# Reading a designed antibody against a DUF38 domain, mutation by mutation

The target is a DUF38 domain-containing protein from the nematode *Caenorhabditis nigoni*, and the sequence here may be one domain of it. The binder is an antibody Fv, a heavy and a light variable domain, each numbered sequentially along its own chain. Structures and outcomes alike are computed, not measured: a model generates each interface, and the effect on binding is predicted from it. Whether any of these designs really binds is unknown.

Target sequence: MDSRKLEELDFHGLQKVLDFSEISKMDQWKSAKTLQISNFVKNVPVESLIHFNLIKMELFEVSLEMILSLKEAFLRSPHMMNYEINYRKSDAEEHLVELFGEDFELESLWYFGIPGNLENVILFGFFSNFIVFERISRNMVPIGARIL

Starting design: VH: QVQLPESGPRLVKPSETLSLTCSVSGESITKTGYTWTWIRQHPGKGLEWIGNIVVNRPTLYSPSLKTRLTISIDTSKNQFYLRLNSATAADTAVYYCARLPAFTTESGKEISGMDVWGQGTTVTVSS VL: DIVMTQSPLSLPVTPGEPASISCRSSQSVINGRGKNVLDWYLQKPGQSPQLLIYLASNRASGVPDRFSGSGSGTYFTLKISRVEAEDVGVYYCMQNKLGSITFGQGTKVEIK

Computed backbone of the complex, before any changes:
Amino acid sequence: MDSRKLEELDFHGLQKVLDFSEISKMDQWKSAKTLQISNFVKNVPVESLIHFNLIKMELFEVSLEMILSLKEAFLRSPHMMNYEINYRKSDAEEHLVELFGEDFELESLWYFGIPGNLENVILFGFFSNFIVFERISRNMVPIGARIL
Amino acid sequence: QVQLPESGPRLVKPSETLSLTCSVSGESITKTGYTWTWIRQHPGKGLEWIGNIVVNRPTLYSPSLKTRLTISIDTSKNQFYLRLNSATAADTAVYYCARLPAFTTESGKEISGMDVWGQGTTVTVSS
Amino acid sequence: DIVMTQSPLSLPVTPGEPASISCRSSQSVINGRGKNVLDWYLQKPGQSPQLLIYLASNRASGVPDRFSGSGSGTYFTLKISRVEAEDVGVYYCMQNKLGSITFGQGTKVEIK
């Protein structure tokens, strides 16, 4: 069996909102490595997402609590490579400097060290309509950036 | 002297891919503290941001174009690129590339704004 | 996205007189450091845009001191103290809070 046919989930269509409870039961969801959803998804617990290597999806809201949960998951789970999550609203913007300290070059970018890992860091970006978490090589961190 | 000439086909047929190149001369495209930007201007209209790219950081796309848009960078050629799939007449515009400094220089000086612009290249999407 | 609205859209001027252009944003353009991420550009006829003012009030290199910017939060003003013939063109405000850039519609300044 070609496992690459089972590694990517890609949802496109005329439906504007997908019911998480139905799609999360699929065998393809549980075994996939890549998720791409162009529809809004409701009621998504972070724990149902952390088996994916790559995510590109849309949520109505990205809370500060979700951001913190994703950060901790990226620190624990070396297979999590790149999560890009679009959002319409977030309660996080005004709290991020307080929690994470000064962002790199005032561009809403932070670099997190991974305990015991000399090769990689976690990049976090908070933008006006999406967030990103990415595992990057430590040599890709710009000169002058703090690794937290 | 930094210069940002744009190049690519001036005529694109509907449904085809609009592809442009920005060649950076006078400095390295990897120079710390700069982001590379695409902007367009429709006939008789104002400026519209398309997207930003810099090595090793997330690429930013205008929400209105994101589903059709790819911006990429080739550091060995000192170039960055715009690809816009499924072109329509609404994509007819003058396309500019520009250099955008980070908000804080290495010395801590606060700056902003696109400080270097290309000359612009007109792309017409027509049968 | 943050919507930028300029006023007026057309501004006929007499050389030697002052001119003023406003820019209003639908949301504050103040970043997490208290800076107004609001820039002004001039596009002269047949030319690419050029930066005039950055971070609301700072003149870019080479910009004459007759240009000044002011404002905070959601309302900004570009002033030309004494308009010269070379100041004709279209003026744009731009915001870059959180990476999603938007421009105002432009204000066309021309000699009466």

In the starting model, the heavy chain's second binding loop lies over a greasy part of the target. Heavy Pro58 packs against target Leu123, Phe127 and Val132, heavy Leu60 against target Phe127 and Phe130, and heavy Asn56 against target Met140. Beside them, heavy Arg57 pairs with target Glu105 and packs on target Phe104 and Leu109, while heavy Lys66, in the framework, pairs with target Glu84.

The heavy chain's third loop meets an acidic target loop: heavy Ala102 and Thr104 rest on target Glu105, and heavy Phe103 on target Leu106 and Glu107. From the light chain, Arg33 in the first loop reaches target Val97, Glu102, Asp103 and Leu106. In the third loop, Lys97 pairs with target Glu93, and Leu98 covers target Phe126 and Phe127.

Each round mutates the best design so far, called the template.

## 1. Heavy Thr104Asn and light Lys97Asn

This round puts asparagine at two positions, heavy 104 and light 97. The pair brings a predicted loss, so the starting design remains the template. Before the change, heavy Thr104 packs on target Glu105 and light Lys97 forms a salt bridge with target Glu93. The model doesn't place either asparagine reliably. A likely factor is charge: asparagine is neutral and cannot replace the lysine's salt bridge. The two mutations are not separated, so the share of each is open.

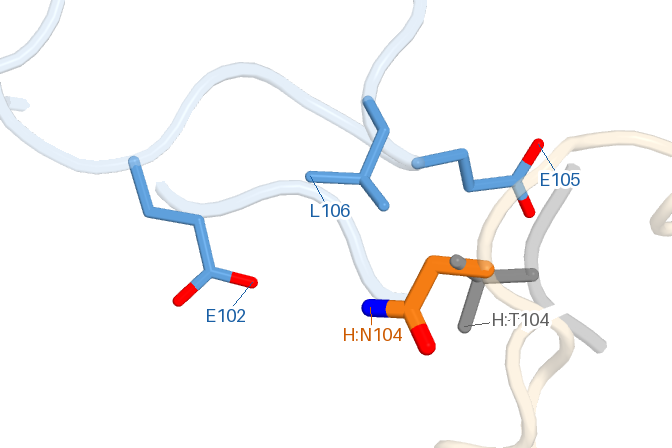
Close-up of heavy Thr104Asn with target Glu102, Glu105 and Leu106; the old side chain is gray, the new one orange and the target's residues blue. Each close-up shows one of several predicted models, with close polar atoms joined by dashes; the text counts only contacts that most of the models share.

## 2. Heavy Thr104Val and light Ser100Gln

Heavy position 104 changes again, now to valine, together with light Ser100Gln in the third light-chain loop. The result is a predicted gain, and both mutations carry forward into the new template. Heavy Val104 keeps the packing on target Glu105 and adds target Leu106. Light Ser100 has only a marginal contact with target Ser128, whereas Gln100 hydrogen-bonds to it. Valine's greasier side chain plausibly suits the leucine, and glutamine's longer polar one suits the serine, but the gain belongs to the pair.

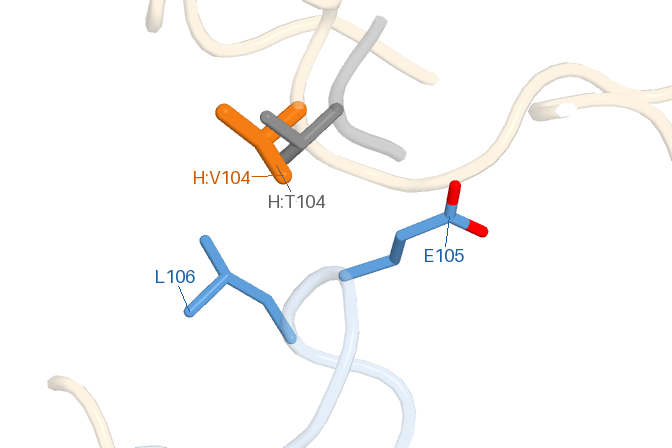
Close-up of heavy Thr104Val with target Glu105 and Leu106.

## 3. Light Arg33Ala and light Leu98His

Both mutations are in the light chain: Arg33Ala in the first loop and Leu98His in the third. A large predicted loss follows, and the template stays put. In the template, Arg33 packs on target Val97, Glu102 and Leu106. Leu98 packs on target Glu93, Phe126, Phe127 and Ser128, and its backbone hydrogen-bonds with the backbone of Ser128. Neither replacement gets a trustworthy position. Alanine gives up the arginine's size and charge, and histidine is more polar than leucine beside two phenylalanines; either could contribute.

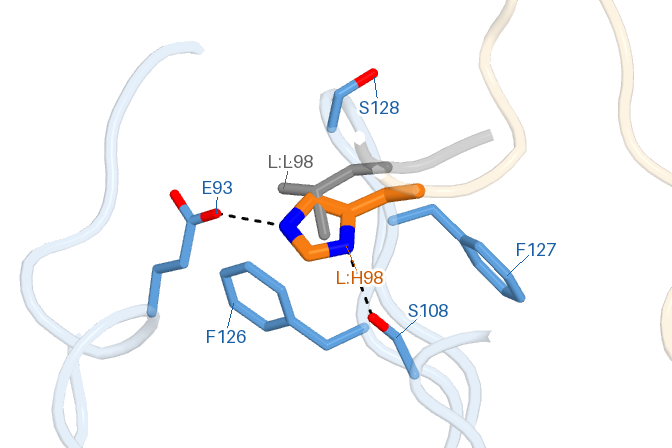
Close-up of light Leu98His with target Glu93, Ser108, Phe126, Phe127 and Ser128.

## 4. Heavy Pro101Ile and light Arg33Lys

Heavy Pro101Ile, in the third heavy-chain loop, is paired with light Arg33Lys. Prediction again gives a large loss, and neither mutation is kept. Heavy Pro101 makes only slight contact with target Glu107, while light Arg33 has the broader contact described above. Lysine keeps the positive charge, so a lost charge cannot explain this result. The new side chains are not confidently positioned, and the cause stays unresolved.

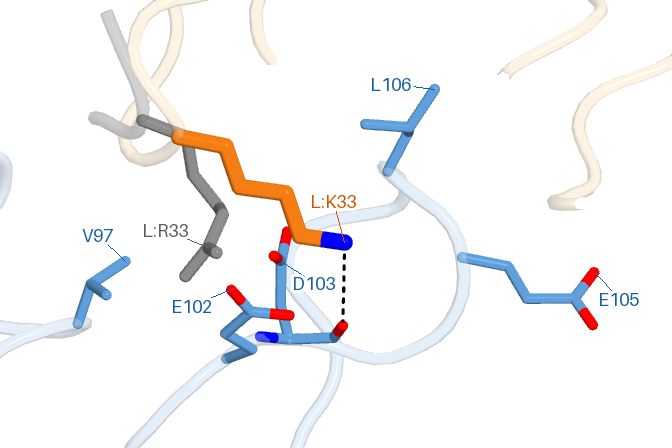
Close-up of light Arg33Lys with target Val97, Glu102, Asp103, Glu105 and Leu106.

## 5. Heavy Arg57Asp and heavy Leu60Phe

Two residues of the second heavy-chain loop change at once, Arg57 to aspartate and Leu60 to phenylalanine. The prediction is a large loss, leaving the template as it was. Arg57 packs on target Phe104 and Leu109 and forms a salt bridge with target Glu105; Leu60 packs on target Phe127 and Phe130. No dependable pose exists for the new pair. Aspartate reverses the charge facing a glutamate, which probably hurts, though this round alone cannot clear Leu60Phe.

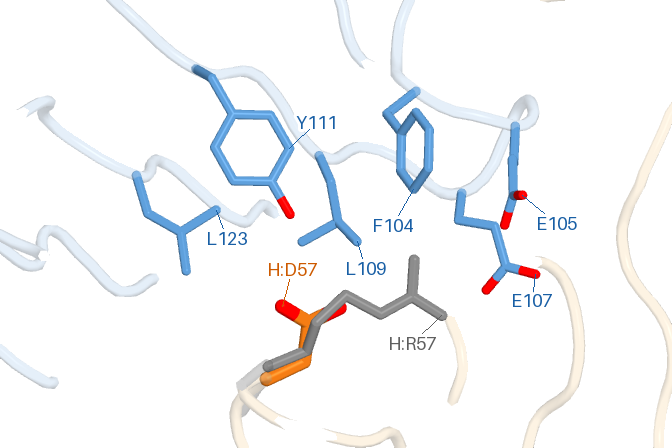
Close-up of heavy Arg57Asp, laid onto the earlier design's pose, with target Phe104, Glu105, Glu107, Leu109, Tyr111 and Leu123.

## 6. Heavy Leu60Trp and heavy Ala102His

Heavy Leu60 is changed once more, to tryptophan, alongside heavy Ala102His in the third loop. This too is a large predicted loss, and the template is unchanged. Leu60 sits on target Phe127 and Phe130, while Ala102 packs on target Glu105 and Glu107. Both replacements are much bulkier, so crowding is a reasonable suspicion. The model is unsure where either side chain goes, and nothing shows which one matters more.

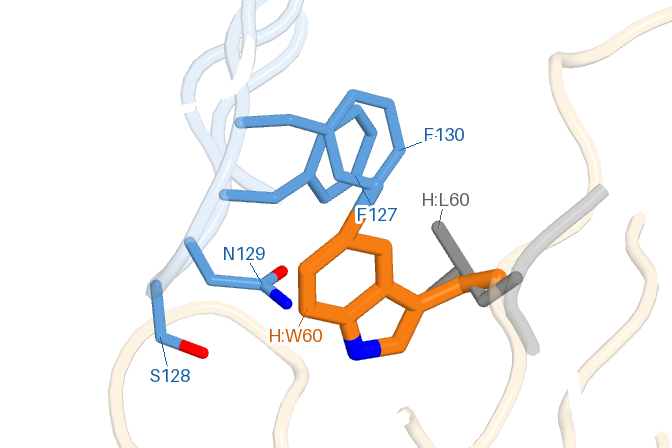
Close-up of heavy Leu60Trp with target Phe127, Ser128, Asn129 and Phe130.

## 7. Heavy Phe103Tyr and light Leu98Met

This round makes two conservative-looking swaps, heavy Phe103Tyr and light Leu98Met. Even so, the computed outcome is a large predicted loss, and the template holds. Phe103 packs on target Leu106 and Glu107, with a backbone-to-backbone hydrogen bond to Glu105. Leu98 has the same phenylalanine contacts and backbone bond as before. Tyrosine adds a polar hydroxyl and methionine a longer, more flexible chain, but without a confident pose for either, the contacts do not explain the size of the loss.

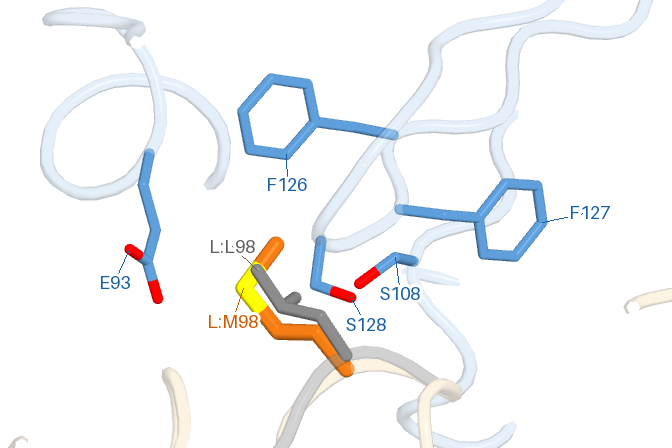
Close-up of light Leu98Met with target Glu93, Ser108, Phe126, Phe127 and Ser128.

## 8. Heavy Val104Lys

A single mutation this time: heavy Val104, introduced in round 2, becomes lysine. It gives a predicted gain, and Lys104 joins the template. Valine packs on target Glu105 and Leu106. Lysine keeps both contacts and adds a salt bridge with target Glu102, and the backbone at 104 now hydrogen-bonds with that of Glu105. The likely reason is charge, since a positive side chain suits this acidic loop. With nothing else altered, the gain can be assigned to this mutation.

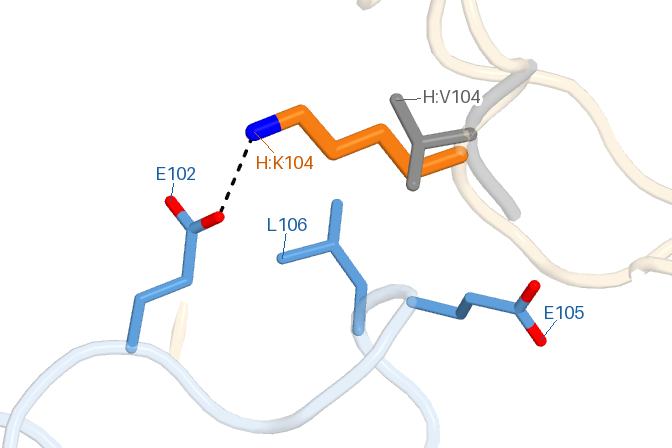
Close-up of heavy Val104Lys with target Glu102, Glu105 and Leu106.

## 9. Heavy Ala102Lys and light Arg33Lys

Lysine now goes in at heavy 102 and at light 33. The pair produces a large predicted loss and is dropped. Heavy Lys102 does find partners: its side chain hydrogen-bonds to the backbone of target Leu106 and packs on Leu106 and Glu107. Light Lys33 keeps a salt bridge with target Glu102 but loses the one with Asp103. Elsewhere, heavy Arg57 loses its salt bridge with target Glu105, heavy Phe103 no longer packs on target Leu106, and heavy Glu110 comes near target Glu102, a like charge. The new contacts probably do not repay those losses.

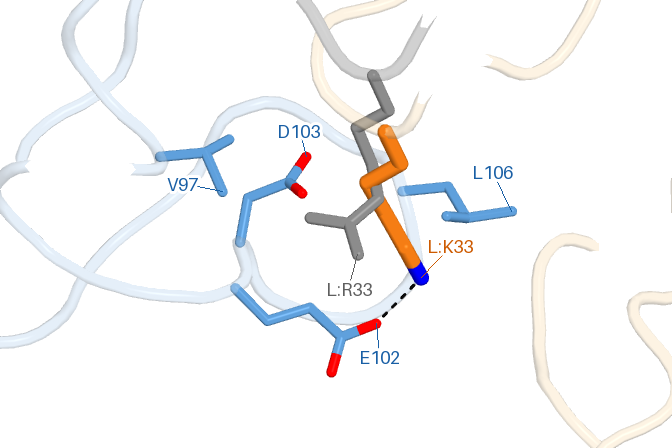
Close-up of light Arg33Lys with target Val97, Glu102, Asp103 and Leu106.

## 10. Light Gly32His and light Gly34Lys

Two glycines flanking light Arg33 change together, Gly32 to histidine and Gly34 to lysine. A predicted gain results, and both are carried into the template. Gly32 offers only a backbone hydrogen bond to target Glu93. His32 instead hydrogen-bonds to target Asp103 and packs on target Ser108. Position 34 has no steady target contact before or after. The visible new contacts come from histidine, whose polar ring plausibly suits the aspartate, but Lys34 was never tested apart from it.

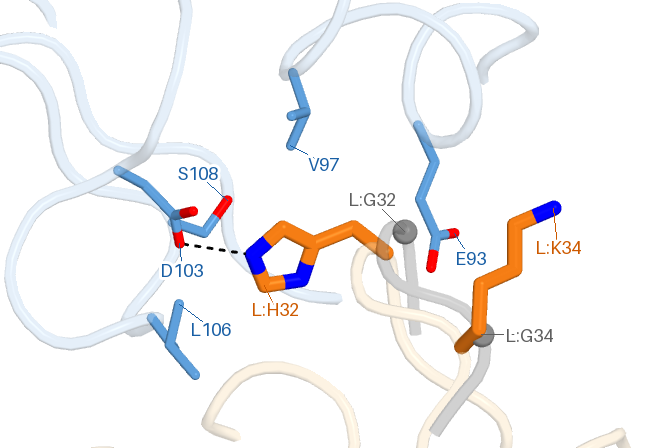
Close-up of light Gly32His and Gly34Lys with target Glu93, Val97, Asp103, Leu106 and Ser108.

## 11. Heavy Val54Ile and light Arg33Lys

Heavy Val54Ile, in the second loop, accompanies another light Arg33Lys. A large loss is predicted, so the template does not move. Heavy 54 lacks a steady target contact either way. Light Lys33 retains salt bridges with target Glu102 and Asp103 and the packing on Leu106, but gives up Val97, which His32 now touches instead. On the heavy side, Ala102 and Phe103 lose contacts with target Glu107, and Lys104 no longer packs on Glu105. Charge alone evidently does not preserve the arrangement.

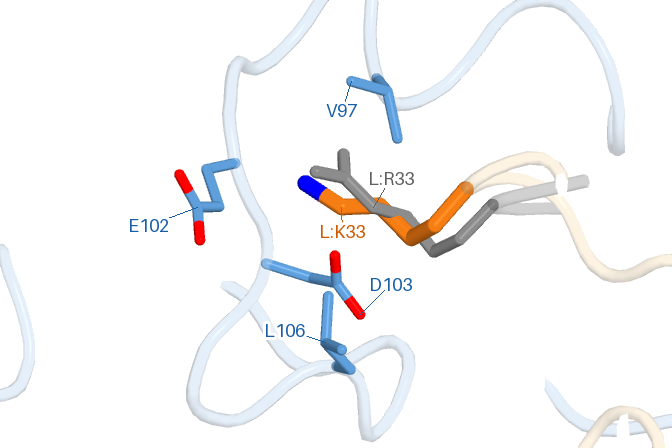
Close-up of light Arg33Lys with target Val97, Glu102, Asp103 and Leu106.

## 12. Heavy Val54Ile and heavy Ala102Lys

Here heavy Val54Ile is combined with heavy Ala102Lys. The outcome is a predicted loss, and neither mutation is adopted. Ile54 now packs on target Glu107, and Lys102 packs on target Leu106 and Glu107. Yet heavy Phe103 loses its packing on those same two residues, along with its backbone hydrogen bond to Glu107. The longer lysine has probably displaced its aromatic neighbor.

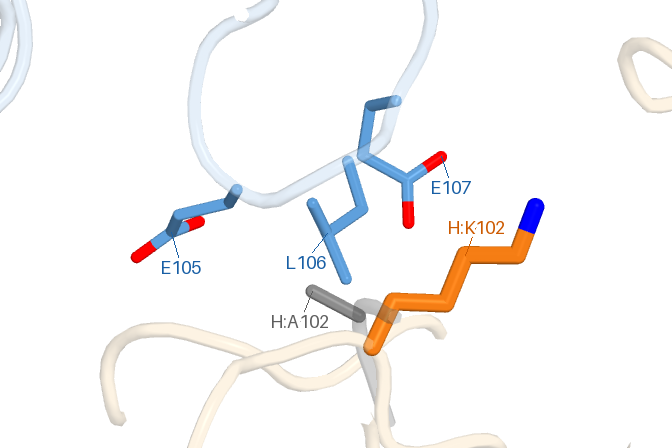
Close-up of heavy Ala102Lys with target Glu105, Leu106 and Glu107.

## 13. Heavy Ala102Lys and heavy Ser112Lys

Two lysines enter the third heavy-chain loop, at 102 and 112. The model predicts a large loss, and the template stands. Lys102 gains a salt bridge with target Glu107, and heavy Arg57 gains one with the same residue. Once more, heavy Phe103 gives up target Leu106 and Glu107. Position 112 has no steady contact before or after, so its part cannot be read from the interface.

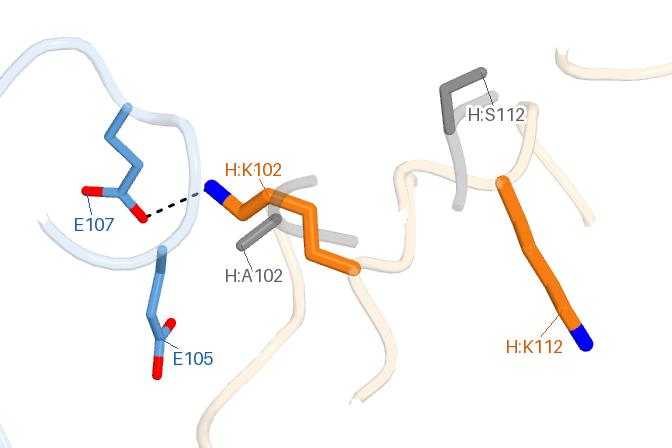
Close-up of heavy Ala102Lys and Ser112Lys with target Glu105 and Glu107.

## 14. Heavy Ser112Lys and light Arg33Lys

Heavy Ser112Lys returns, this time with light Arg33Lys. Once again there is a large predicted loss, and both are discarded. In the template, Arg33 packs on target Val97 and Leu106 and pairs with Glu102 and Asp103, while Ser112 has no steady contact. Neither lysine is placed with confidence, so the contacts give no explanation.

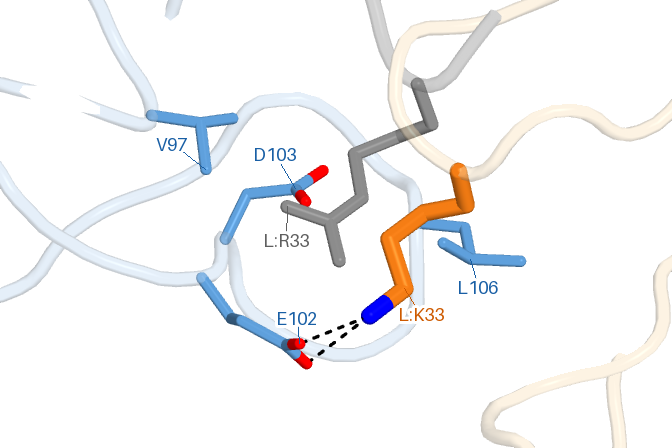
Close-up of light Arg33Lys with target Val97, Glu102, Asp103 and Leu106.

## 15. Heavy Leu60Phe and heavy Phe103Ile

This pair swaps greasy side chains for other greasy ones: heavy Leu60Phe and heavy Phe103Ile. The prediction shows essentially no change, and the template is retained. Phe60 still packs on target Phe127 and Phe130. Ile103 still packs on target Leu106 and keeps the backbone hydrogen bond to Glu107, though it loses the one with Glu105 and the packing on Glu107. Preserved hydrophobic character probably accounts for the tolerance. Leu60Phe also appeared in round 5, which makes Arg57Asp the stronger suspect there.

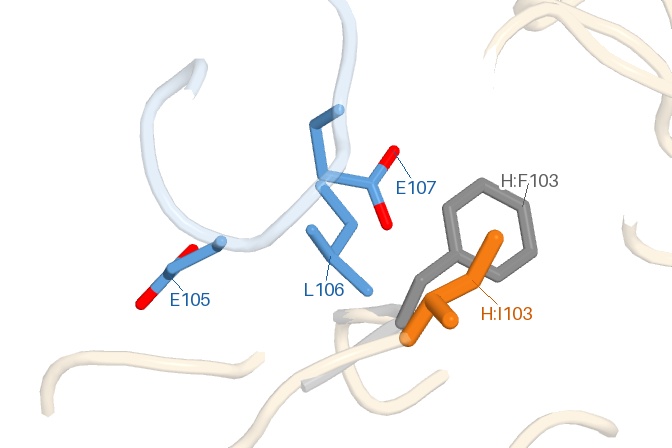
Close-up of heavy Phe103Ile with target Glu105, Leu106 and Glu107.

## 16. Heavy Ala102Lys

Heavy Ala102Lys is now tried alone. It gives a predicted loss, and alanine stays in the template. Lys102 again forms a salt bridge with target Glu107, and light Arg33 gains a side-chain hydrogen bond to the backbone of target Leu106. Against that, heavy Phe103 loses its packing on target Leu106 and Glu107 and its backbone bond to Glu107. The inference from round 12 holds without a partner mutation: the added charge seems to cost more aromatic contact than it returns.

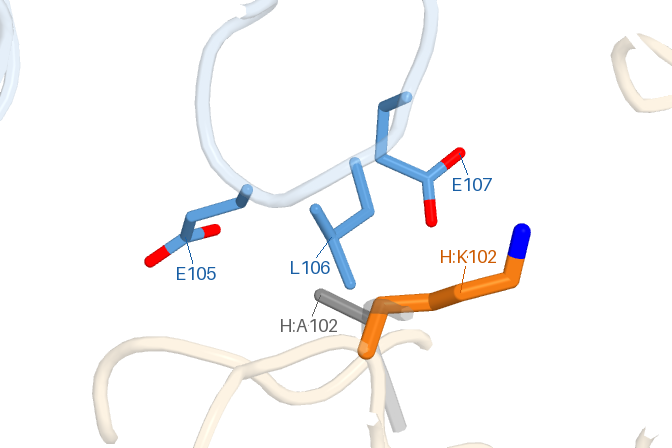
Close-up of heavy Ala102Lys with target Glu105, Leu106 and Glu107.

## 17. Heavy Lys104Arg and light Gln100Glu

The last round changes heavy Lys104 to arginine and light Gln100 to glutamate. It ends in a predicted loss, and neither mutation is kept. Arg104 preserves the salt bridge with target Glu102 and the packing on Glu105 and Leu106. Light Glu100, however, only grazes target Ser128 and Asn129, where Gln100 packs on both, and neighboring Leu98 loses target Glu93, Phe126 and Phe127. The damage shows mostly on the light side, which hints at glutamate, but the pair was not split.

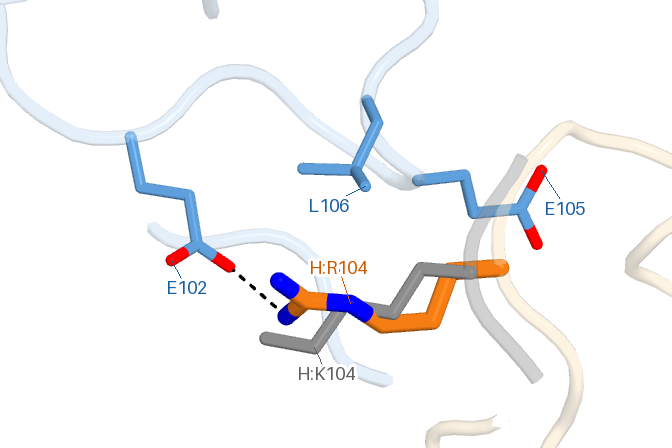
Close-up of heavy Lys104Arg with target Glu102, Glu105 and Leu106.

## The best design and what this target wants

The overall best is the template from round 10, carrying heavy Thr104Lys and light Gly32His, Gly34Lys and Ser100Gln. Against the starting design it shows a large predicted gain, with moderate confidence in the modelled interface.

Final design: VH: QVQLPESGPRLVKPSETLSLTCSVSGESITKTGYTWTWIRQHPGKGLEWIGNIVVNRPTLYSPSLKTRLTISIDTSKNQFYLRLNSATAADTAVYYCARLPAFKTESGKEISGMDVWGQGTTVTVSS VL: DIVMTQSPLSLPVTPGEPASISCRSSQSVINHRKKNVLDWYLQKPGQSPQLLIYLASNRASGVPDRFSGSGSGTYFTLKISRVEAEDVGVYYCMQNKLGQITFGQGTKVEIK

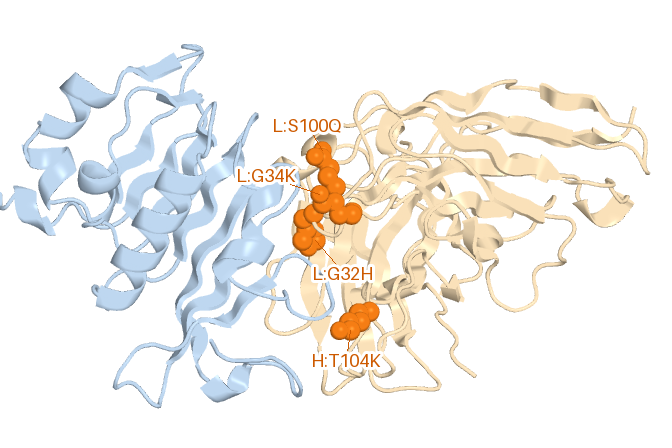
The whole final complex, with the target pale blue, the binder pale orange and the side chains that differ from the start as orange spheres.

The predictions favor a binder that matches two neighboring surfaces. The acidic loop, target Glu102 to Glu107, wants positive charge in the right places. Heavy Lys104 is the clearest case, because it was tested alone. Heavy Arg57 pairs with target Glu105, and a negative residue there is best avoided, though Arg57Asp was only tried with a partner. Light Arg33 looks hard to replace: lysine came with a large predicted loss in all four attempts, always alongside another mutation.

More positive charge is not automatically better. Heavy 102 favors small alanine, since lysine there is predicted to be worse even alone, apparently by disturbing Phe103. Heavy Ser112Lys is also best avoided, with a large predicted loss in both of its pairings.

The greasy patch around target Phe126, Phe127 and Phe130 wants hydrophobic side chains that fit. Light 98 favors leucine over histidine or methionine, as far as paired tests can tell. Heavy 60 accepts leucine or phenylalanine, while tryptophan is doubtful. Heavy 103 seems to tolerate isoleucine in place of phenylalanine, with tyrosine in doubt.

At the light-chain edge, polar residues suit the target: His32 near Asp103, and neutral Gln100 rather than glutamate beside Ser128 and Asn129. Light Lys97, facing target Glu93, is worth keeping. These last points rest on combined mutations, so single changes would be the natural next test.